Scientist: An exposed leucine stands out on one helix of our target, a bacterial manganese transport regulator, in a site otherwise rich in lysines and glutamates. The binder is an antibody Fv.

The target is: MEKLSFSLEDYIEEIYNQVLKNGQAKVTAIADALGVRKASVTGALNVLSEKKLINYAPYSPITLTAQGEKIAKEVLKKHENLAEFFVEVLNIPCDEALEIACKMEHIVSDKLFDNMVKLTEYVKSSQTDLKKIF

The starting design is: VH: QVQLVQSGAEVKKPGASVKVSCKAFGYSFIRYVIHWVRQAPGQGLEWVGWIIIMSGITNYAQKFQGRVTMTRDTSISTAYMELSRLRSDDTAVYYCARTRDESDVFSPLLYWGQGTMVTVSS VL: DIQMTQSPSSVSASVGDRVTIACRASQSVNSRLNWYQQRPGKAPQLLIYAASTLQSGVPSRFSGSGSGTDFTLTINSLQPEDFATYYCQQSYTVWTTFGGGTKLEIK

Predicted structure:
Amino acid sequence: MEKLSFSLEDYIEEIYNQVLKNGQAKVTAIADALGVRKASVTGALNVLSEKKLINYAPYSPITLTAQGEKIAKEVLKKHENLAEFFVEVLNIPCDEALEIACKMEHIVSDKLFDNMVKLTEYVKSSQTDLKKIF
Amino acid sequence: QVQLVQSGAEVKKPGASVKVSCKAFGYSFIRYVIHWVRQAPGQGLEWVGWIIIMSGITNYAQKFQGRVTMTRDTSISTAYMELSRLRSDDTAVYYCARTRDESDVFSPLLYWGQGTMVTVSS
Amino acid sequence: DIQMTQSPSSVSASVGDRVTIACRASQSVNSRLNWYQQRPGKAPQLLIYAASTLQSGVPSRFSGSGSGTDFTLTINSLQPEDFATYYCQQSYTVWTTFGGGTKLEIK
């Protein structure tokens, strides 16, 4: 499994989400979604293309390769697991949980992440009402 | 156990709007996709759209573009479908359905709500 | 959009019979083809996903086959409770579509 820098992980995740929404990704939509300049997006797309993770050519829609989709799904799953911990365990509103998960996923150790997932599953399966704590 | 419970039957006049709710029980609501599917009396199943609960990303069938809005309120584990500018041919049972797999719009529809009859008549 | 065509639109058969229902996609959906059963007055229920995988709790008399554009649902040894309408659905694109349905009547 090829490992990407945290910046490239954000780009491939956003490309995947736009493909789900629109069938393709566009440079302007990626720039707007990530809050970055178009030049930064173009640079990231060139790197992802060199890694054979996207199909990127002039006058053609931006889409994912099979390997790119696999990596994007893995990145998305980590993001969603973190967000679920904040929602289910810590009772944080979903929109805030997503925002924080995006910022934190790059610094969470593997052990911390695994334990957060385990605790989330325990809380879900036990149906424990943690709202009393908060 | 996993359950989807929908709001009750609605009777509307042409030009009005309807908002159907779908409350989820027994699973992590934010981990799944909800589809909306309708069925006119005596007719087959017609896909309306889906919403990814965690992100709020939606996609709608072409015939409903501009008339349907799908939303959710994660604090009460409830999805909504609002259909505006109603016509008599919008008379149908509207179902919400949850995907079998987490975070996968391509997953089959495993759990279905009981359906909400929406009748549009003059 | 990918059009899903089911045939026949209806079929009558006796308890114990083998029944086959066809579903054809207007373009390849690989194996992203699902089958649902809907009894009168009830919500649909998932029978088969990924063309041939039985959903948990579905009787083994049901089977699915095919890939690409041509798919088949087969019911071996038809039972009285199998009286229902059957739908195929492609889940290959983000704009999923259902077939028109096949009504199975048991004599």

Colleague: That is target Leu20, which meets heavy-chain Trp50 and Phe106 and light-chain Val94. Numbering is sequential along each chain and follows no antibody scheme. All the structures and effects on binding here are computed, not measured.

Scientist: Each change goes into the template, meaning the best design so far. Light-chain Val94 rests against target Leu20. What happens to binding in the Val94Leu design?

Colleague: It is predicted to drop sharply, and the Fv has no reliable placement on the target. Leucine is also hydrophobic but reaches farther, so the space may suit only a compact side chain.

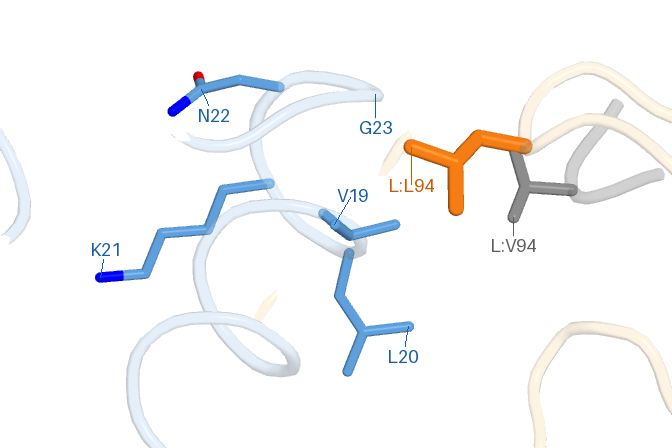
Light-chain Val94Leu, with the old side chain in gray, the new one in orange and target Val19 through Gly23 in blue. Dashes in these pictures mark polar contacts in a single prediction; a bond that most other predictions lack is treated as absent in the text.

Scientist: Heavy-chain Trp50, in CDR-H2, also lies against target Leu20. Tell me if Trp50Arg compromises binding.

Colleague: No, predicted binding is about the same, so the template stays. Arginine hydrogen-bonds to the Leu20 backbone, while heavy-chain Asn59 loses its bond there and heavy-chain Arg31 loses contact with target Glu80. The gains and losses may cancel.

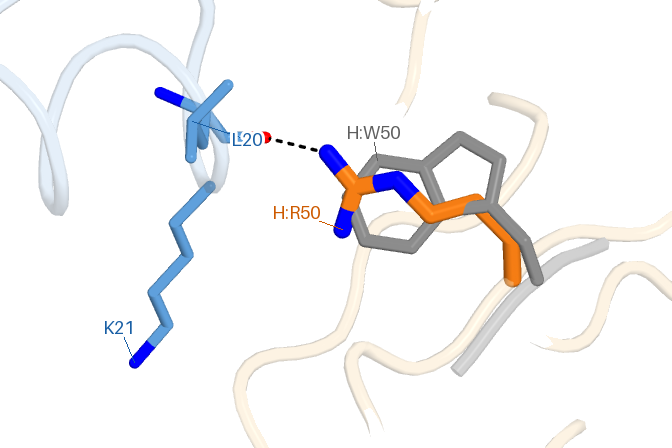
Heavy-chain Trp50Arg beside target Leu20 and Lys21.

Scientist: In CDR-H1, heavy-chain Ile30 touches target Glu84 and Val87. Would swapping the template for Ile30Phe improve our hit?

Colleague: No, it is modelled as a lateral move, and isoleucine stays. The ring keeps those contacts and adds target Ala83 and Cys94, but heavy-chain Arg31 lets go of target Glu80, perhaps offsetting the extra packing.

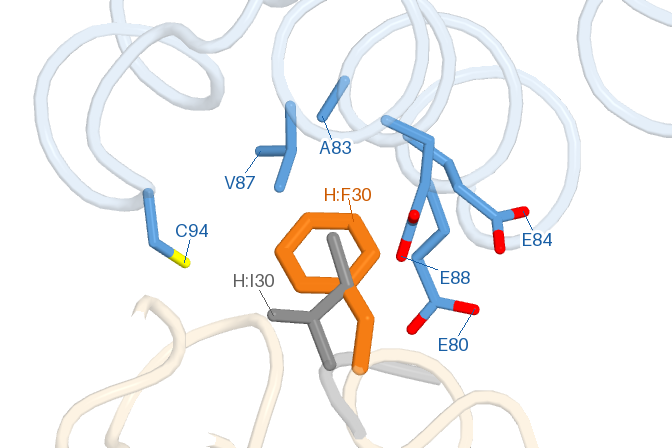
Heavy-chain Ile30Phe with target Ala83, Glu84, Val87 and Cys94.

Scientist: Heavy-chain Arg31 forms a salt bridge with target Glu84, hydrogen-bonds to Asn81 and the Glu80 backbone, and lies along both glutamates, close to the like charge of Lys77. Is Arg31His predicted to strengthen or weaken binding?

Colleague: To weaken it greatly, leaving no dependable picture of the complex. Histidine is shorter and mostly neutral, so it probably cannot reproduce that polar network.

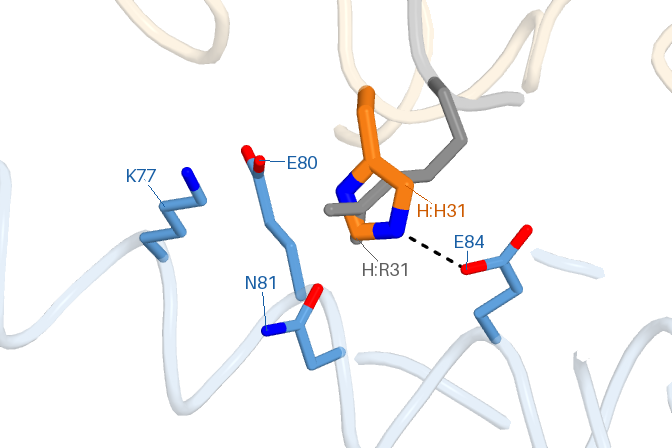
Heavy-chain Arg31His with target Lys77, Glu80, Asn81 and Glu84.

Scientist: In the same loop, heavy-chain Ser28 hydrogen-bonds to target Glu84. Is the effect of Ser28Tyr on affinity positive, negative, or null?

Colleague: Negative, by prediction, and the binding arrangement becomes uncertain. Tyrosine carries its hydroxyl at the end of a bulky ring, likely too far out to replace serine's bond.

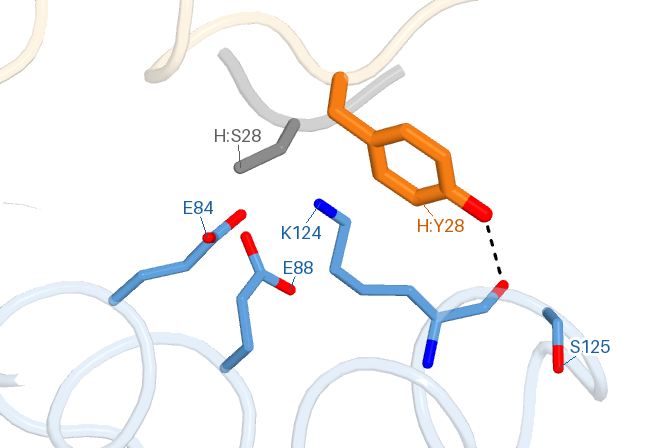
Heavy-chain Ser28Tyr with target Glu84, Glu88, Lys124 and Ser125.

Scientist: Heavy-chain Glu102, in CDR-H3, makes a salt bridge with target Lys77. Any binding penalty from Glu102Phe?

Colleague: None; it's a large predicted bonus, and this design becomes the template. Phenylalanine only grazes Lys77. Elsewhere, light-chain Arg32 gains a salt bridge with target Glu69, and heavy-chain Arg31 loses its bond to the target Glu80 backbone. The ring's own contact hardly explains the gain. An exposed salt bridge can be worth little, and replacing the glutamate may let nearby loops settle more favorably.

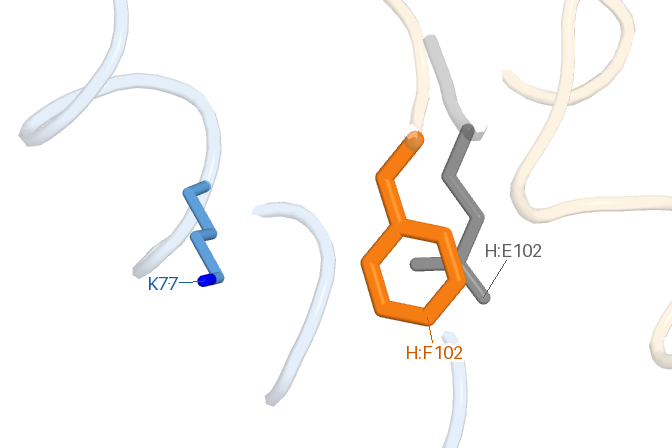
Heavy-chain Glu102Phe beside target Lys77.

Scientist: With heavy-chain Phe102 just brushing target Lys77, what happens to binding in the Phe102Tyr design?

Colleague: It is expected to stay put, so phenylalanine remains. Tyrosine makes only glancing contact with target Lys124. Neither ring engages much, which may be why the hydroxyl matters so little.

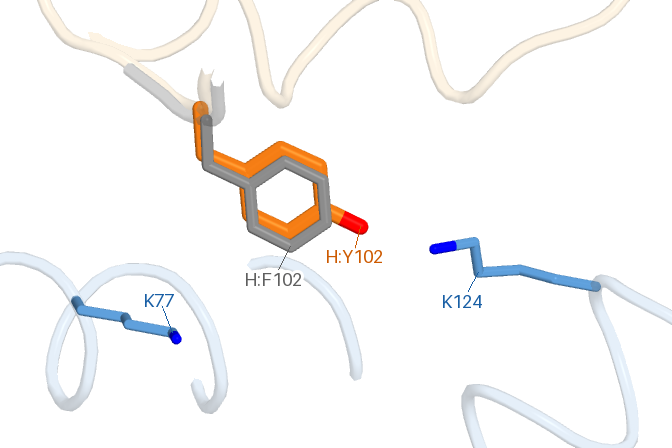
Heavy-chain Phe102Tyr with target Lys77 and Lys124.

Scientist: Farther along CDR-H3, the template's heavy-chain Asp104 forms a salt bridge with target Lys73. Tell me if Asp104Gln compromises binding.

Colleague: Yes, severely in the prediction, and no trustworthy complex emerges. Glutamine is polar but longer and uncharged, which suggests that hydrogen-bonding ability alone cannot stand in for the charge pair.

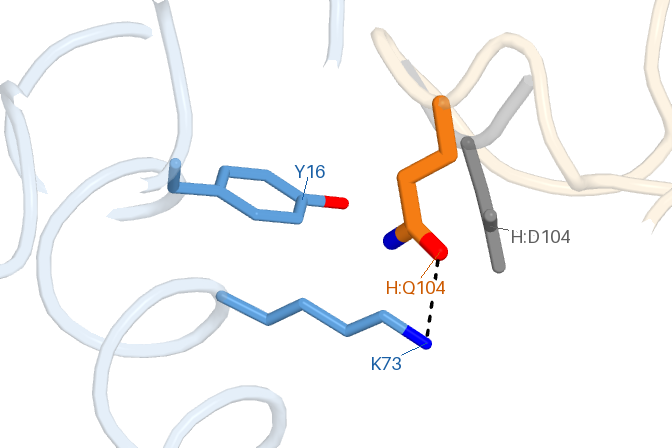
Heavy-chain Asp104Gln with target Tyr16 and Lys73.

Scientist: Light-chain Arg32, in CDR-L1, pairs with target Glu69 but also sits near positively charged target Lys73. Would moving to Arg32His improve our hit?

Colleague: No, it's a major predicted setback, with the Fv's position unresolved. Histidine should ease any repulsion from Lys73, but probably lacks the reach and charge to hold Glu69.

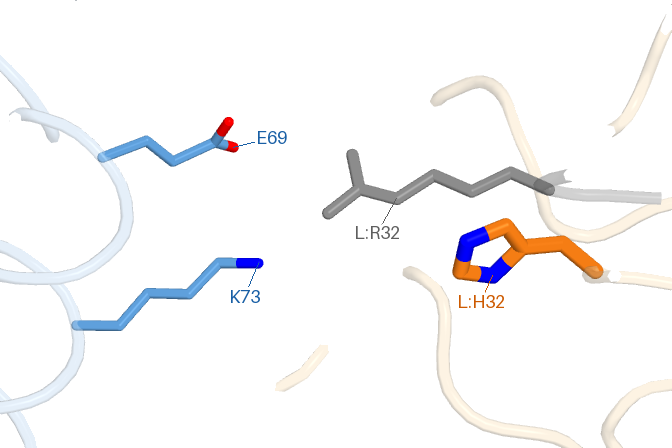
Light-chain Arg32His with target Glu69 and Lys73.

Scientist: Take that same light-chain arginine, by target Glu69 and Lys73. Is Arg32Tyr predicted to strengthen or weaken binding?

Colleague: To weaken it greatly, again without a reliable placement. Tyrosine reaches farther than histidine and still fails, pointing to positive charge as the likely requirement.

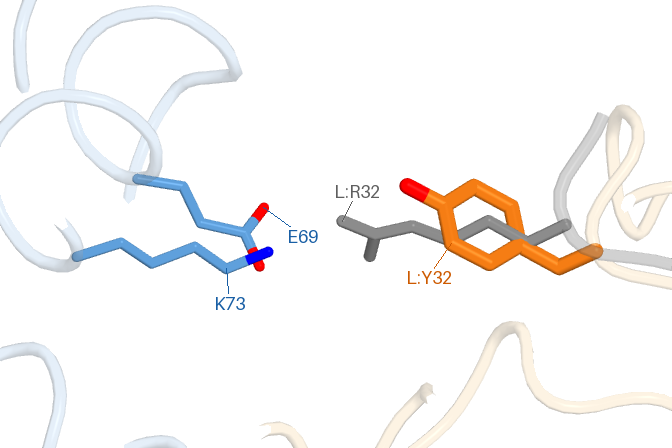
Light-chain Arg32Tyr with target Glu69 and Lys73.

Scientist: Heavy-chain Thr58, in CDR-H2, has no consistent contact with the target. Is the effect of Thr58Lys on affinity positive, negative, or null?

Colleague: The computed effect is positive, and the template now carries it alongside heavy-chain Glu102Phe. Lysine finds no regular partner on the target either, so contacts don't explain this. Longer-range electrostatics or an effect on loop shape is possible.

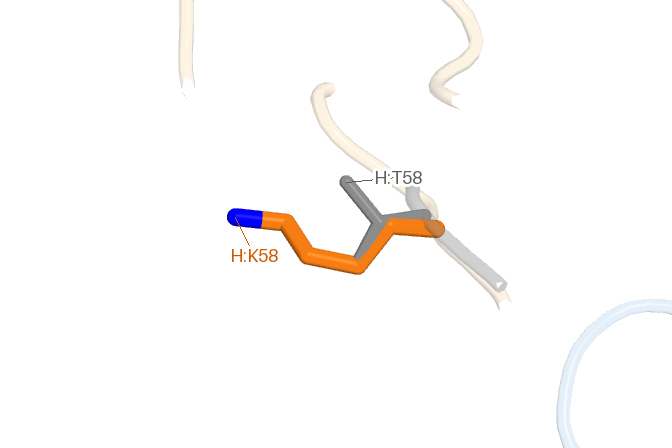
Heavy-chain Thr58Lys, with no target residue near enough to draw.

Scientist: In this template, heavy-chain Arg31 still lies along target Glu80, bonds to Asn81 and pairs with Glu84. What happens to binding with Arg31Tyr?

Colleague: It is predicted to fall steeply, and the model cannot place the Fv with confidence. As with histidine, a ring seems a poor substitute for a flexible, positive side chain on this acidic patch.

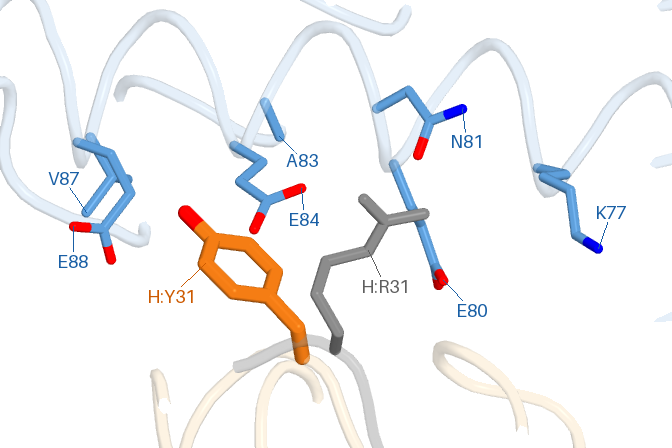
Heavy-chain Arg31Tyr with target residues including Glu80, Asn81 and Glu84.

Scientist: Back to heavy-chain Asp104 and its salt bridge with target Lys73. Tell me if Asp104Gly compromises binding.

Colleague: Yes, predicted binding suffers badly, and the complex is too uncertain to read contacts from. Glycine removes the carboxylate and may also loosen CDR-H3.

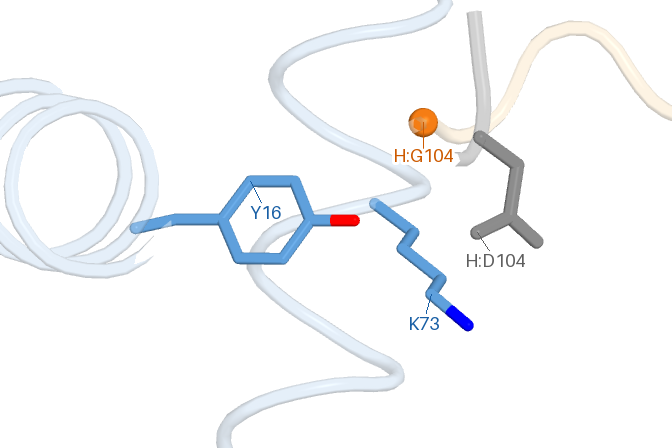
Heavy-chain Asp104Gly with target Tyr16 and Lys73.

Scientist: Any binding penalty from heavy-chain Asp104Tyr, which puts a ring in place of that partner for target Lys73?

Colleague: Yes, a large predicted penalty, with no settled arrangement. Glutamine, glycine and tyrosine differ widely in size, so the missing negative charge is the simplest common explanation.

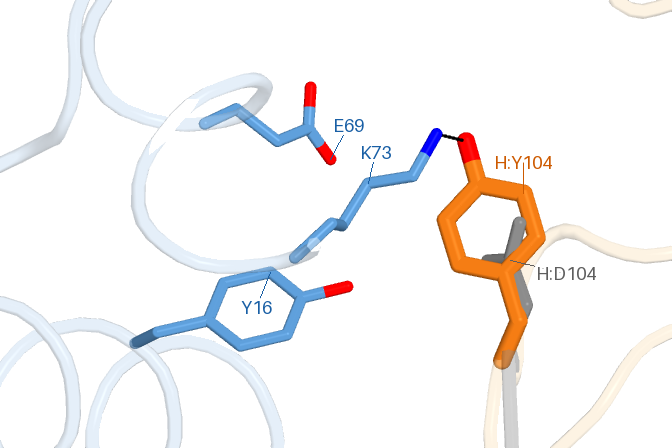
Heavy-chain Asp104Tyr with target Tyr16, Glu69 and Lys73.

Scientist: Light-chain Val94, in CDR-L3, still sits on target Leu20. Would swapping the template for Val94Trp improve our hit?

Colleague: No, it is modelled as a severe setback. Tryptophan leaves Leu20 and merely skims target Val19 and Gly23. Light-chain Arg32 loses its salt bridge with target Glu69, and light-chain Trp95 comes off Gly23. Heavy-chain Phe106 shifts from target Glu69 to Lys73, and heavy-chain Ser28 gains a hydrogen bond to target Glu88. Together with the leucine result, this suggests that extra bulk here unseats the interface.

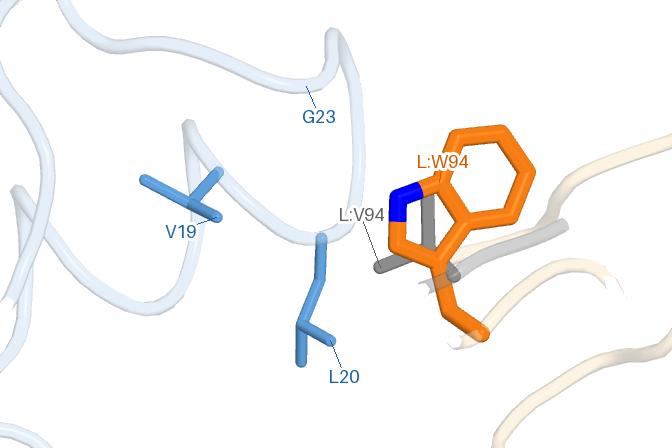
Light-chain Val94Trp with target Val19, Leu20 and Gly23.

Scientist: Heavy-chain Ile30 now touches target Glu84, Val87 and Cys94. Is Ile30Arg predicted to strengthen or weaken binding?

Colleague: Predicted to weaken it. The new arginine keeps Val87 and Cys94 and forms salt bridges with target Glu84 and Glu88. But heavy-chain Arg31 loses its own Glu84 bridge and its contact with target Glu80, ending up near the like charge of target Lys124. Heavy-chain Met54 also loses target Ala83. The adjacent arginines probably compete for one glutamate.

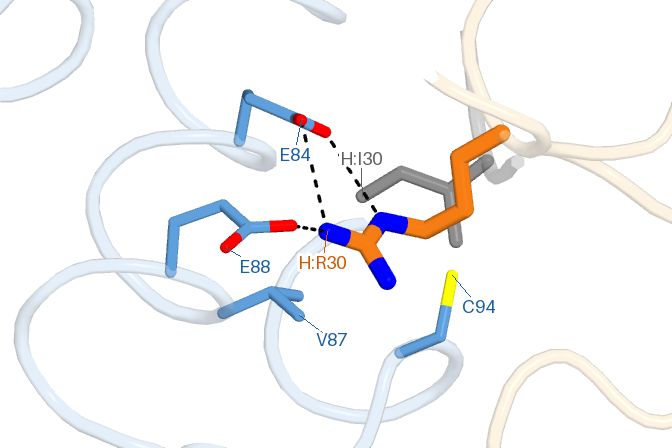
Heavy-chain Ile30Arg with target Glu84, Val87, Glu88 and Cys94.

Scientist: Heavy-chain Ser103, in CDR-H3, hydrogen-bonds to target Glu80. Is the effect of Ser103Gly on affinity positive, negative, or null?

Colleague: Negative, as computed. Glycine scarcely reaches Glu80, so the lost hydroxyl bond is the likely cost, perhaps along with added loop flexibility.

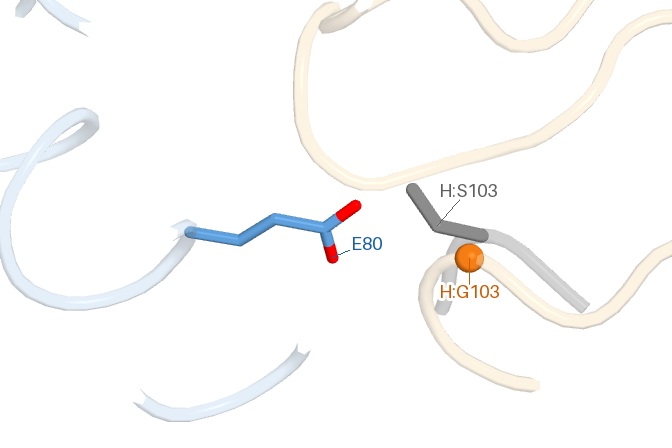
Heavy-chain Ser103Gly beside target Glu80.

Scientist: Which design comes out best overall?

Colleague: The one carrying heavy-chain Glu102Phe and Thr58Lys. It is predicted to bind far better than the start, with a confidently modelled interface.

Its sequence is: VH: QVQLVQSGAEVKKPGASVKVSCKAFGYSFIRYVIHWVRQAPGQGLEWVGWIIIMSGIKNYAQKFQGRVTMTRDTSISTAYMELSRLRSDDTAVYYCARTRDFSDVFSPLLYWGQGTMVTVSS VL: DIQMTQSPSSVSASVGDRVTIACRASQSVNSRLNWYQQRPGKAPQLLIYAASTLQSGVPSRFSGSGSGTDFTLTINSLQPEDFATYYCQQSYTVWTTFGGGTKLEIK

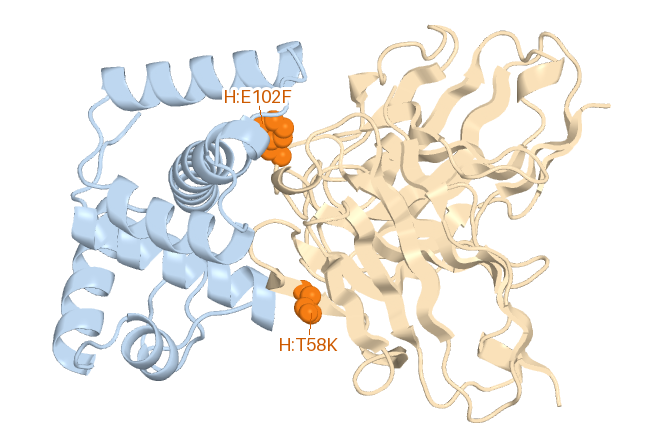
The whole final complex, with the target in pale blue, the binder in pale orange and the side chains that differ from the start as orange spheres.

Scientist: So what does this target want from a binder?

Colleague: The predictions favor matched charges around a hydrophobic contact. Target Leu20 is covered by heavy-chain Trp50, Val105 and Phe106 and a compact valine at light-chain 94, although heavy-chain 50 also accepts arginine. The favored pairs are heavy-chain Arg31 with target Glu84, heavy-chain Asp104 with target Lys73, and light-chain Arg32 with target Glu69. Small serines at heavy-chain 28 and 103 supply hydrogen bonds to target Glu84 and Glu80.

They also favor a hydrophobic side chain at heavy-chain 30, an aromatic ring over glutamate at heavy-chain 102, and lysine over threonine at heavy-chain 58, though those last two positions make little or no direct contact. They argue against neutralizing the favored charge pairs, replacing those serines, enlarging light-chain 94, or putting a second arginine at heavy-chain 30 beside Arg31.